User: How can a nanobody grip a site where greasy side chains from a helix and neighbouring strands lie beside polar groups and backbone that need hydrogen-bond partners? The target is TusD, a sulfurtransferase complex subunit from Oceanospirillales.

Target: MLGASVNYTILISSSPFQGNQHQLAMRFIRATLESDHSIKRIFFYGDAVLAANRFQTPPQGQKSIAQSWAELAEEISIPLRACIANSVRRGIVDEREAERYNLGPSSIHPSFTLTGLGEMTEVIHDSEKMVQF

Starting nanobody: QVQLVESGGGLVQAGASLRLSCAASGSIFNSPFQVFGWYRQAPGKQRELVAAITGDGSTTNYADSVKGRFTISRDRAKNMVYLQMNSLKPEDTAVYYCNFLQVVGVSKQSSWGQGTQVTVSS

The two are predicted to dock like this:
């Protein structure tokens, strides 16, 4: 008899530049998928949206957190969703928001998509299990 | 568990304003994700999200059909959520429900009020 598969929604609110919560989240996601569970959505809100900035220049020999998340997202084929209000407030914009605010180039890493509080709320209402980082 | 009680509905003419109130009580945990929402359901239609606000009041969201006319707000001290509805249209006629969604541990908790009727006549 196969064990029950679990479908997780991942919420990340911690800063990618303090502590190790983003690294823990990535390890959890990999372990979850290796164990034949599934991920419904990966949401970034609050300071976590800073992970989505494509203009990061890490020290030589290191990956930026955006690169690390991008590699994971490609590996697992699950898009990364960042809260639009939190992102714009922190200077993280896609082409639409950059044009809307007359800001010049987009700053969001292509592996991330902006999402609103409404979509986040709707998805969480439909979710089985939640994990927060 | 959170209990929600809506008030402020009624019958009004098109172009009028109403203010809905939602009084919250019970266990609100210190969770990083908490959202109050106003939903509405017209007869024969699905319940739809009208407006949402985070528990700390920092972030709001509105359905396209109500942008510029409706304003959601939160009074944390009184544990109240409000929906100011201006320039009401007959299409806004519905039962309006307050919702509170929070994520606690590995679970979500969603609480609904009983609803308050808003009727907009031409």
């Amino acid at each position: 008899m196969l064990g029950a598969s679990v479908n997780y929604t991942i919420l990340i609110s911690s800063s990618p530049f303090q502590g190790n919560q983003h690294q823990l989240a990535m390890r959890f996601i990999r372990a979850t998928l290796e164990s034949d569970h599934s991920i419904k959505r990966i949401f970034f809100y609050g300071d976590a949206v800073l992970a989505a900035n494509r203009f990061q220049t890490p020290p030589q020999g290191q990956k930026s957190i955006a690169q690390s998340w991008a590699e994971l997202a490609e590996e697992i084929s699950i898009p990364l969703r960042a809260c639009i209000a939190n992102s714009v407030r922190r200077g993280i914009v896609d082409e639409r928001e950059a044009e809307r605010y007359n800001l010049g180039p987009s700053s969001i890493h292509p592996s991330f998509t902006l999402t609103g509080l409404g979509e986040m709320t709707e998805v969480i209402h439909d979710s089985e299990k939640m994990v927060q980082f | 568990q959170v209990q929600l009680v809506e008030s402020g509905g009624g019958l009004v003419q098109a172009g009028a304003s109403l203010r809905l109130s939602c009084a919250a009580s019970g266990s609100i945990f210190n969770s990083p994700f908490q959202v109050f929402g106003w939903y509405r359901q017209a007869p024969g239609k699905q319940r739809e999200l009208v407006a949402a606000i985070t528990g700390d009041g920092s972030t709001t969201n509105y359905a396209d059909s109500v942008k510029g006319r409706f304003t959601i707000s939160r009074d944390r001290a009184k544990n109240m959520v409000y929906l100011q509805m201006n320039s009401l249209k007959p299409e806004d006629t519905a039962v309006y429900y307050c919702n509170f969604l929070q994520v606690v541990g590995v679970s979500k908790q969603s609480s609904w009020g009983q609803g308050t009727q808003v009727t907009v006549s031409s």

Reply: It has to cover the nonpolar surface while satisfying the polar groups it buries. Every structure and effect described here is computed, not measured. Numbering is sequential along each chain, with no antibody scheme.

At the start, the binder's CDR1 rests Phe33 on the target's Leu11, Tyr45, Met120 and Ile124, and CDR2 covers target Leu117. CDR3 runs from the helix bearing target His125 to the strand bearing Met130 and Gln132.

User: What does G105I+V106I in CDR3 do?

Reply: It is predicted to be tolerated, with no real change. Binder Ile105 gains a backbone hydrogen bond to target Gln132, while position 106 loses its own to Met130. One bond may simply offset the other, and the starting sequence remains the working design.

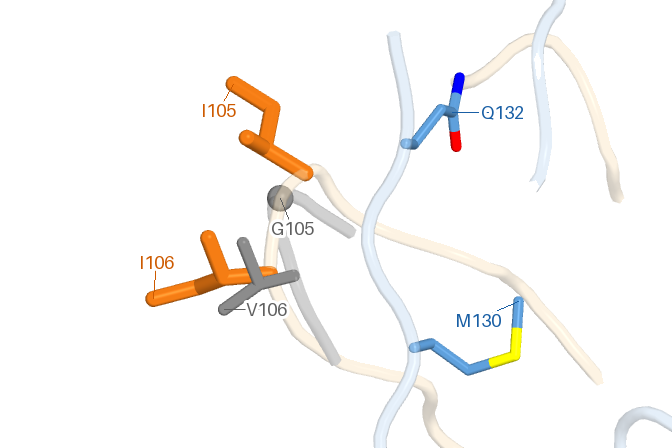
G105I+V106I by target Met130 and Gln132, with the old binder overlaid on the new pose, old side chains gray, new ones orange and target residues blue. Each close-up shows one of several predicted models, with close polar atoms joined by dashes; the text goes by what most predictions agree on, which may be fewer bonds.

User: And F33W+T60A, in CDR1 and CDR2?

Reply: Predicted affinity is about the same, so neither is kept. Binder Trp33 holds all the phenylalanine's contacts and also reaches target Leu117, suggesting room for a larger ring. Position 60 only grazes Leu117 either way.

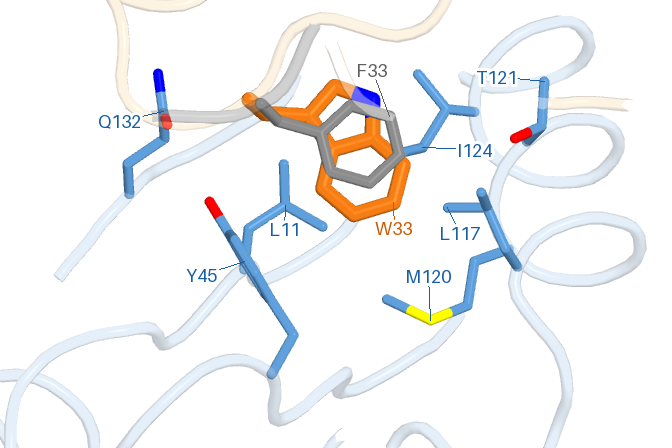
F33W among target Leu11, Tyr45, Leu117, Met120 and Ile124.

User: What about V35W+T60L?

Reply: This is expected to hurt badly, and no reliable complex emerges. Both original binder residues lie just at the edge of target Leu117, with Val35 in CDR1 also near Thr121. The bulkier replacements may not fit, though either could be responsible.

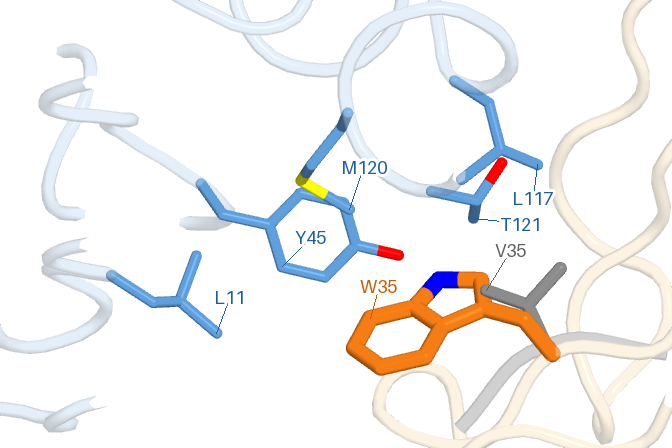
V35W near target Leu117 and Thr121.

User: How does T59S+K108Y fare?

Reply: Predicted binding is much weaker. In the binder's CDR3, Lys108 donates hydrogen bonds to the backbone of target His125 and Ser127, where the helix ends and carbonyls suit a positive amine. Tyr108 trades these for nonpolar contact with Ile124 and Met130. In CDR2, Ser59 lacks threonine's methyl and loosens its hold on target Leu117. Both losses could matter.

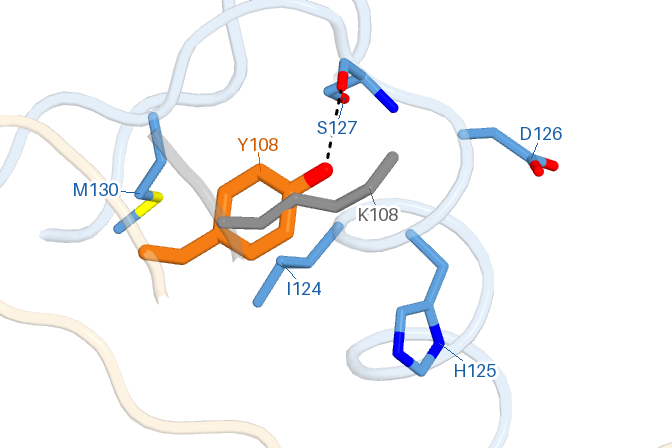
K108Y by target Ile124, His125, Ser127 and Met130.

User: Is V35I+I53T any different from the working design?

Reply: It is expected to be a weaker binder. Ile35 now sits against target Leu117 and Thr121, while CDR2 position 53 stays marginal to the interface. The contacts don't explain the decline; losing Ile53 might disturb the nanobody's own packing.

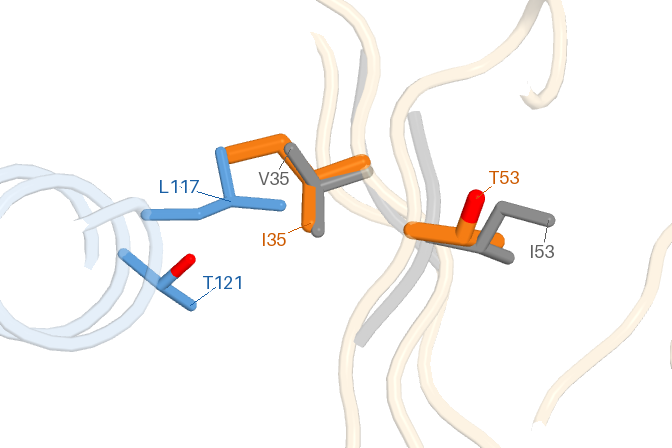
V35I+I53T beside target Leu117 and Thr121.

User: What happens with F33I+V104N?

Reply: Predicted affinity is lower. Binder Ile33 still meets target Leu11 and Tyr45 but no longer reaches Met120 or Ile124, so the patch probably goes underfilled. Asn104 in CDR3 hardly meets target Gln132, like the valine before it, and neighbouring Val103 stops packing against that residue.

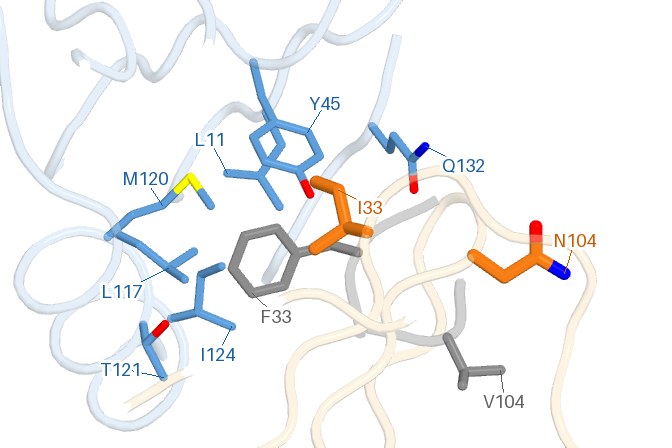
F33I+V104N with target Leu11, Tyr45, Met120, Ile124 and Gln132.

User: And F33V+I53Y?

Reply: The pair is predicted to be severely damaging. Binder Val33 retains only target Leu11, consistent with a short side chain leaving the nonpolar patch uncovered. Tyr53 adds no real contact and may impose its own cost within the nanobody.

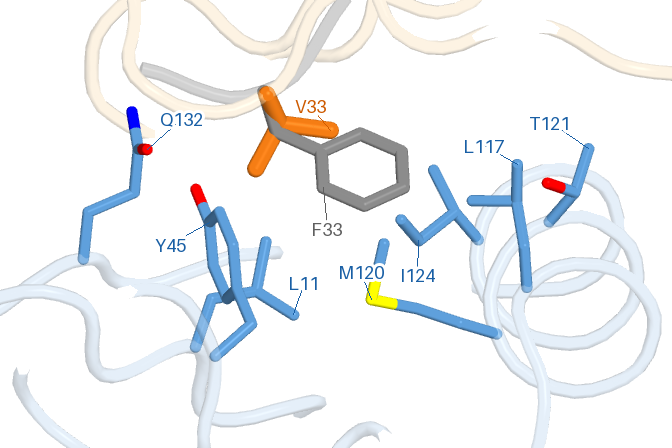
F33V amid target Leu11, Tyr45, Met120 and Ile124.

User: What comes of T60A+G105P?

Reply: It is predicted to be advantageous and becomes the working design. Binder Pro105 makes a backbone hydrogen bond with target Gln132, while Ala60 leaves the interface. Binder Val103 gains target Ile124, and framework Leu49 gains Glu122. Ile105 made the same bond without a net benefit, so proline's stiffening of the loop may matter, but the two mutations aren't separated.

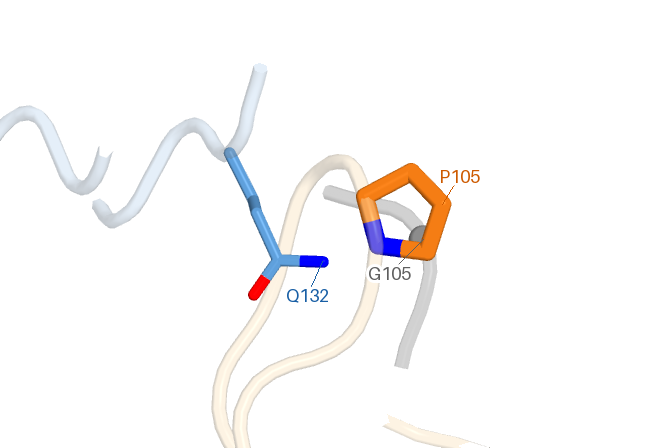
G105P beside target Gln132, with the old binder overlaid on the new pose.

User: From there, what does S58I+T59D do in CDR2?

Reply: It is expected to hurt. Binder Asp59 forms a salt bridge with target Arg89 but gives up Leu117, and position 58 loses its backbone hydrogen bond to Arg89. An exposed ion pair competes with water and may not repay those losses.

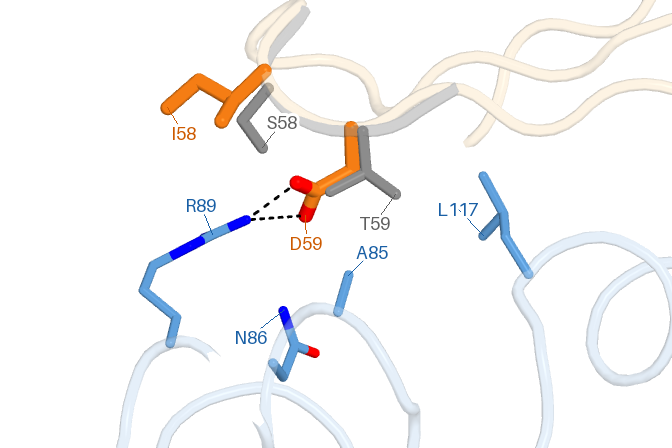
S58I+T59D near target Ala85, Arg89 and Leu117.

User: How about F33H+A52M?

Reply: Predicted binding is far weaker, with no dependable placement on the target. Binder Phe33 by now covers target Leu117 along with its original partners, and histidine is a smaller, more polar ring for such greasy surroundings. Met52 in CDR2 could also crowd Leu117 and Thr121, which alanine only brushes.

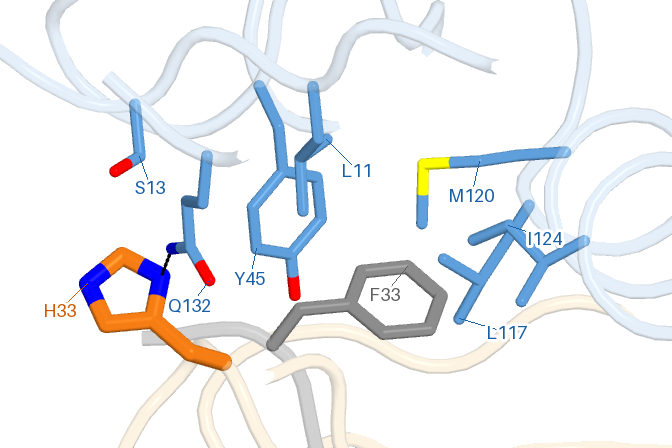
F33H among target Leu11, Tyr45, Leu117, Met120 and Ile124.

User: What is the effect of V104L+V106F?

Reply: Predicted affinity is higher, and both mutations join the working design. Binder Val106 was scarcely touching target Met130, whereas Phe106 lies against Val131, extending nonpolar coverage along the strand. Leu104 remains peripheral, and binder Val103 gains a backbone hydrogen bond to target Gln132. The phenyl contact is a plausible cause, though Leu104 could help shape the loop.

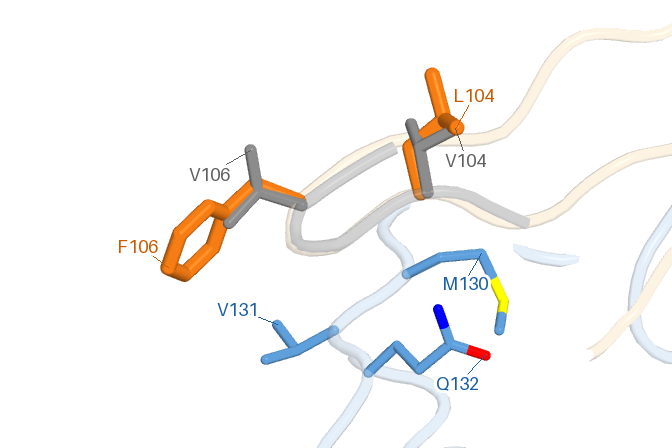
V104L+V106F along target Met130, Val131 and Gln132.

User: And F33Y+N99A?

Reply: This variant is expected to be a much weaker binder, and its pose is uncertain. Tyr33 would bring a hydroxyl into a largely nonpolar patch, while Ala99 in CDR3 cannot make the asparagine's hydrogen bond to target His125. Either could account for the result.

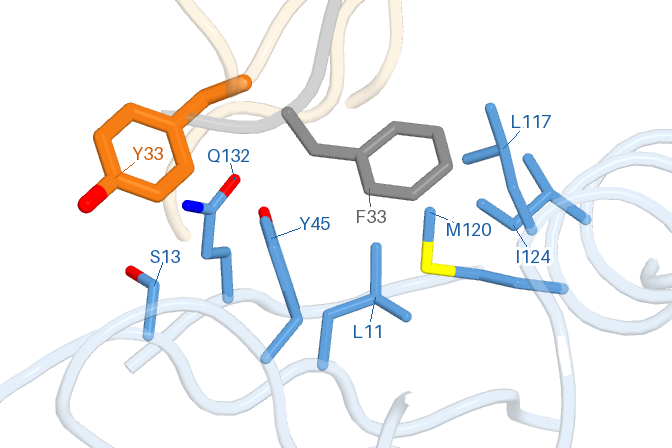
F33Y by target Leu11, Tyr45, Leu117, Met120 and Ile124.

User: What does P32I+T59D give?

Reply: Weaker predicted binding. In CDR1, Ile32 swaps proline's contact with target Ser13 for packing and a backbone hydrogen bond with Tyr45. Meanwhile binder Phe33 loses target Leu117, Met120 and Ile124, suggesting that the loop shifts. Asp59 drops threonine's hydrogen bond to target Arg89 and forms no salt bridge here.

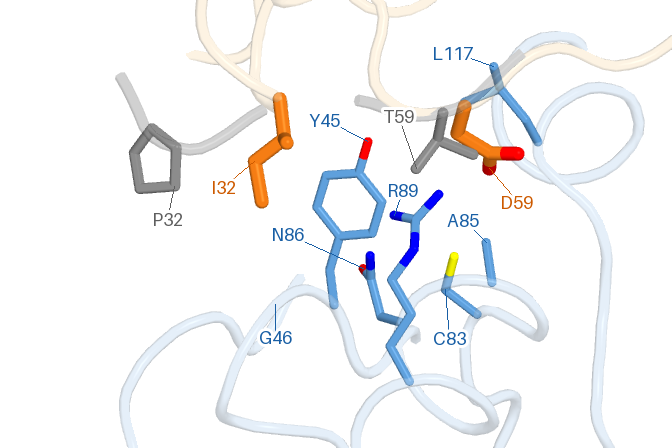
P32I+T59D with target Tyr45, Ala85, Arg89 and Leu117.

User: What about F33L+L101F?

Reply: It is predicted to be damaging. Binder Leu33 touches only target Leu11 and Tyr45, as isoleucine did. Phe101 in CDR3 keeps leucine's partners, target Thr121, Ile124 and His125, but binder Tyr39, Leu49 and Ser58 each lose a contact. A new backbone bond from binder Ser107 to target Met130 apparently doesn't compensate.

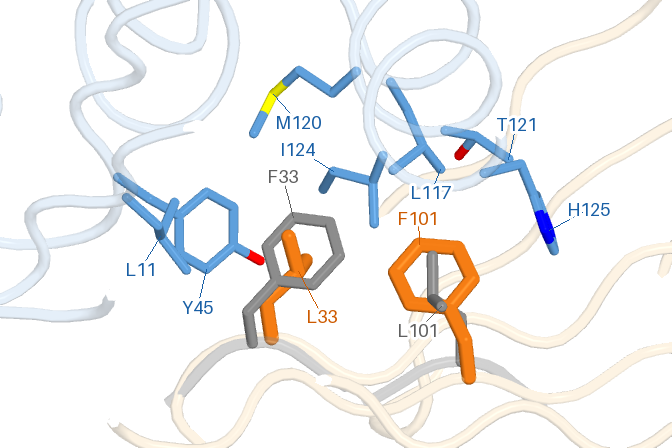
F33L+L101F against target Leu11, Tyr45, Thr121, Ile124 and His125.

User: And L101F+P105L?

Reply: Predicted affinity is much lower. Binder Phe101 loses target His125, as does framework Tyr39, including its hydrogen bond, although Trp112 gains contact there. Binder Asn61 also loses its bond to target Gly118. Leu105 preserves the backbone bond to target Gln132, so the cost may lie in a looser loop, an awkward ring at 101, or both.

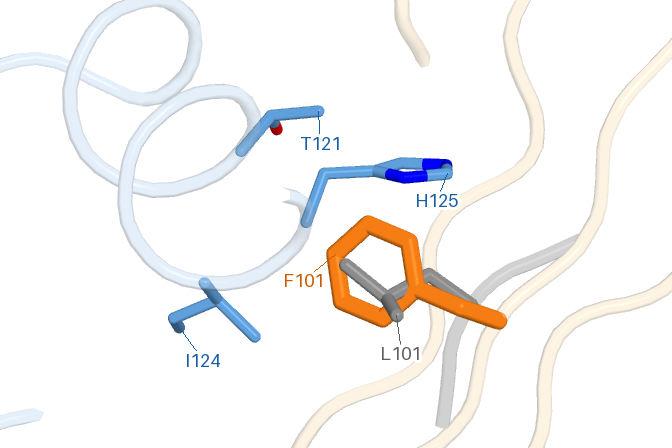
L101F beside target Thr121, Ile124 and His125.

User: How does F33W+L101M compare?

Reply: It is expected to be a weaker binder. Trp33 adds target Thr121 and Met101 keeps leucine's partners, but binder Ser110 loses its hydrogen bond to target His125. Tryptophan was tolerated in an earlier background, which casts some suspicion on the flexible methionine. Additional contacts evidently need not mean a better fit.

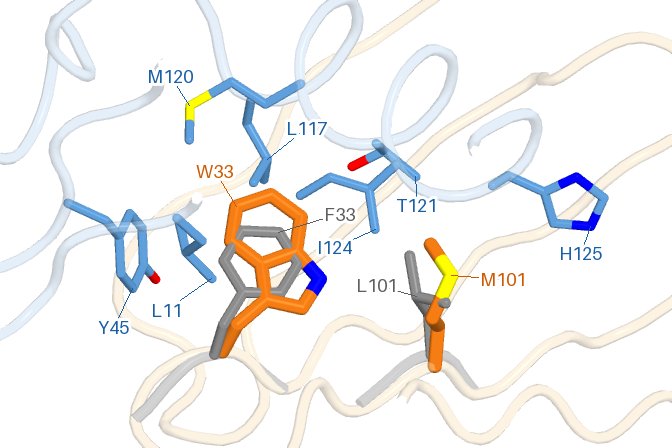
F33W+L101M with target Leu11, Tyr45, Met120, Thr121, Ile124 and His125.

User: What happens with F33N+L104P?

Reply: This is expected to hurt greatly, and no trustworthy pose is found. A small amide at binder position 33 is a poor chemical match for the target's nonpolar patch. Leu104 has little target contact to lose, but a proline directly before Pro105 could distort CDR3.

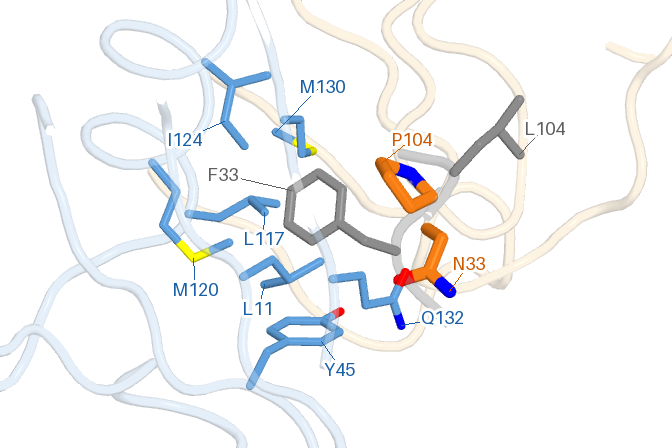
F33N+L104P near target Leu11, Tyr45, Met120, Ile124 and Gln132.

User: And A52I+S110L?

Reply: The pair is predicted to be tolerated, without a gain, so it isn't carried forward. Binder Ile52 settles against target Leu117 and Thr121, and Leu110 in CDR3 replaces a hydrogen bond to His125 with packing. Binder Tyr39, Leu49 and Asn61 each lose a contact, perhaps cancelling the added coverage.

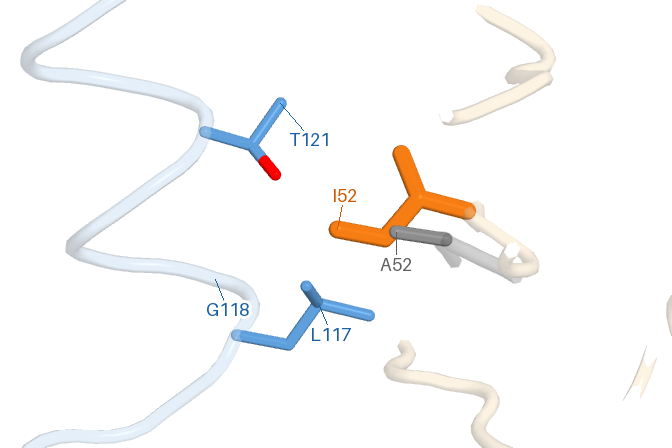
A52I next to target Leu117, Gly118 and Thr121.

User: Which design comes out best overall?

Reply: The one carrying T60A+V104L+G105P+V106F. Its predicted binding is much stronger than that of the starting nanobody, and its interface is modelled with confidence.

Final nanobody: QVQLVESGGGLVQAGASLRLSCAASGSIFNSPFQVFGWYRQAPGKQRELVAAITGDGSTANYADSVKGRFTISRDRAKNMVYLQMNSLKPEDTAVYYCNFLQVLPFSKQSSWGQGTQVTVSS

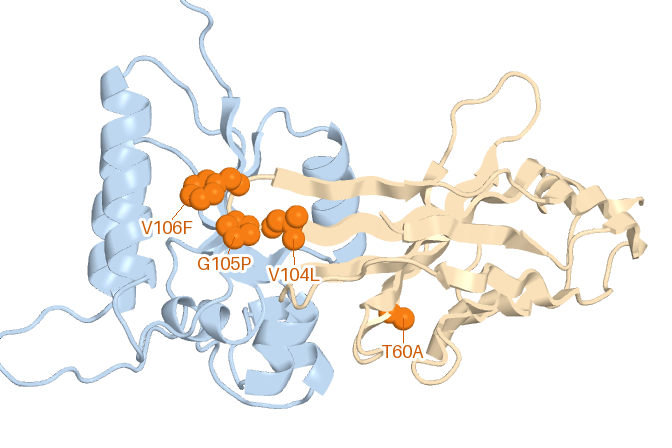
The whole final complex, with the target pale blue, the binder pale orange and side chains that differ from the start as orange spheres.

User: So what does this target want from a binder?

Reply: The predictions favor a large nonpolar ring at binder position 33, preferably phenylalanine, over target Leu11, Tyr45, Leu117, Met120 and Ile124. They favor leucine at 101 against the target helix. Along the target strand, they favor Val103 and Pro105 making backbone bonds to Gln132, with Phe106 on Val131 and Leu104 alongside.

Around this core, the favored design keeps polar partners: binder Tyr39, Asn99 and Ser110 for target His125, Lys108 for the backbone at the helix end, Ser58 and Thr59 for Arg89, and Asn61 for Gly118. Of these, position 110 shows some latitude.

Variants with smaller or more polar residues at 33, phenylalanine or methionine at 101, aspartate at 59, tyrosine at 108, or replacements at 32, 35 or 53 are all predicted to bind more weakly. Because mutations come in pairs, these are cautions about combinations, firmest where the same position shows a repeated pattern.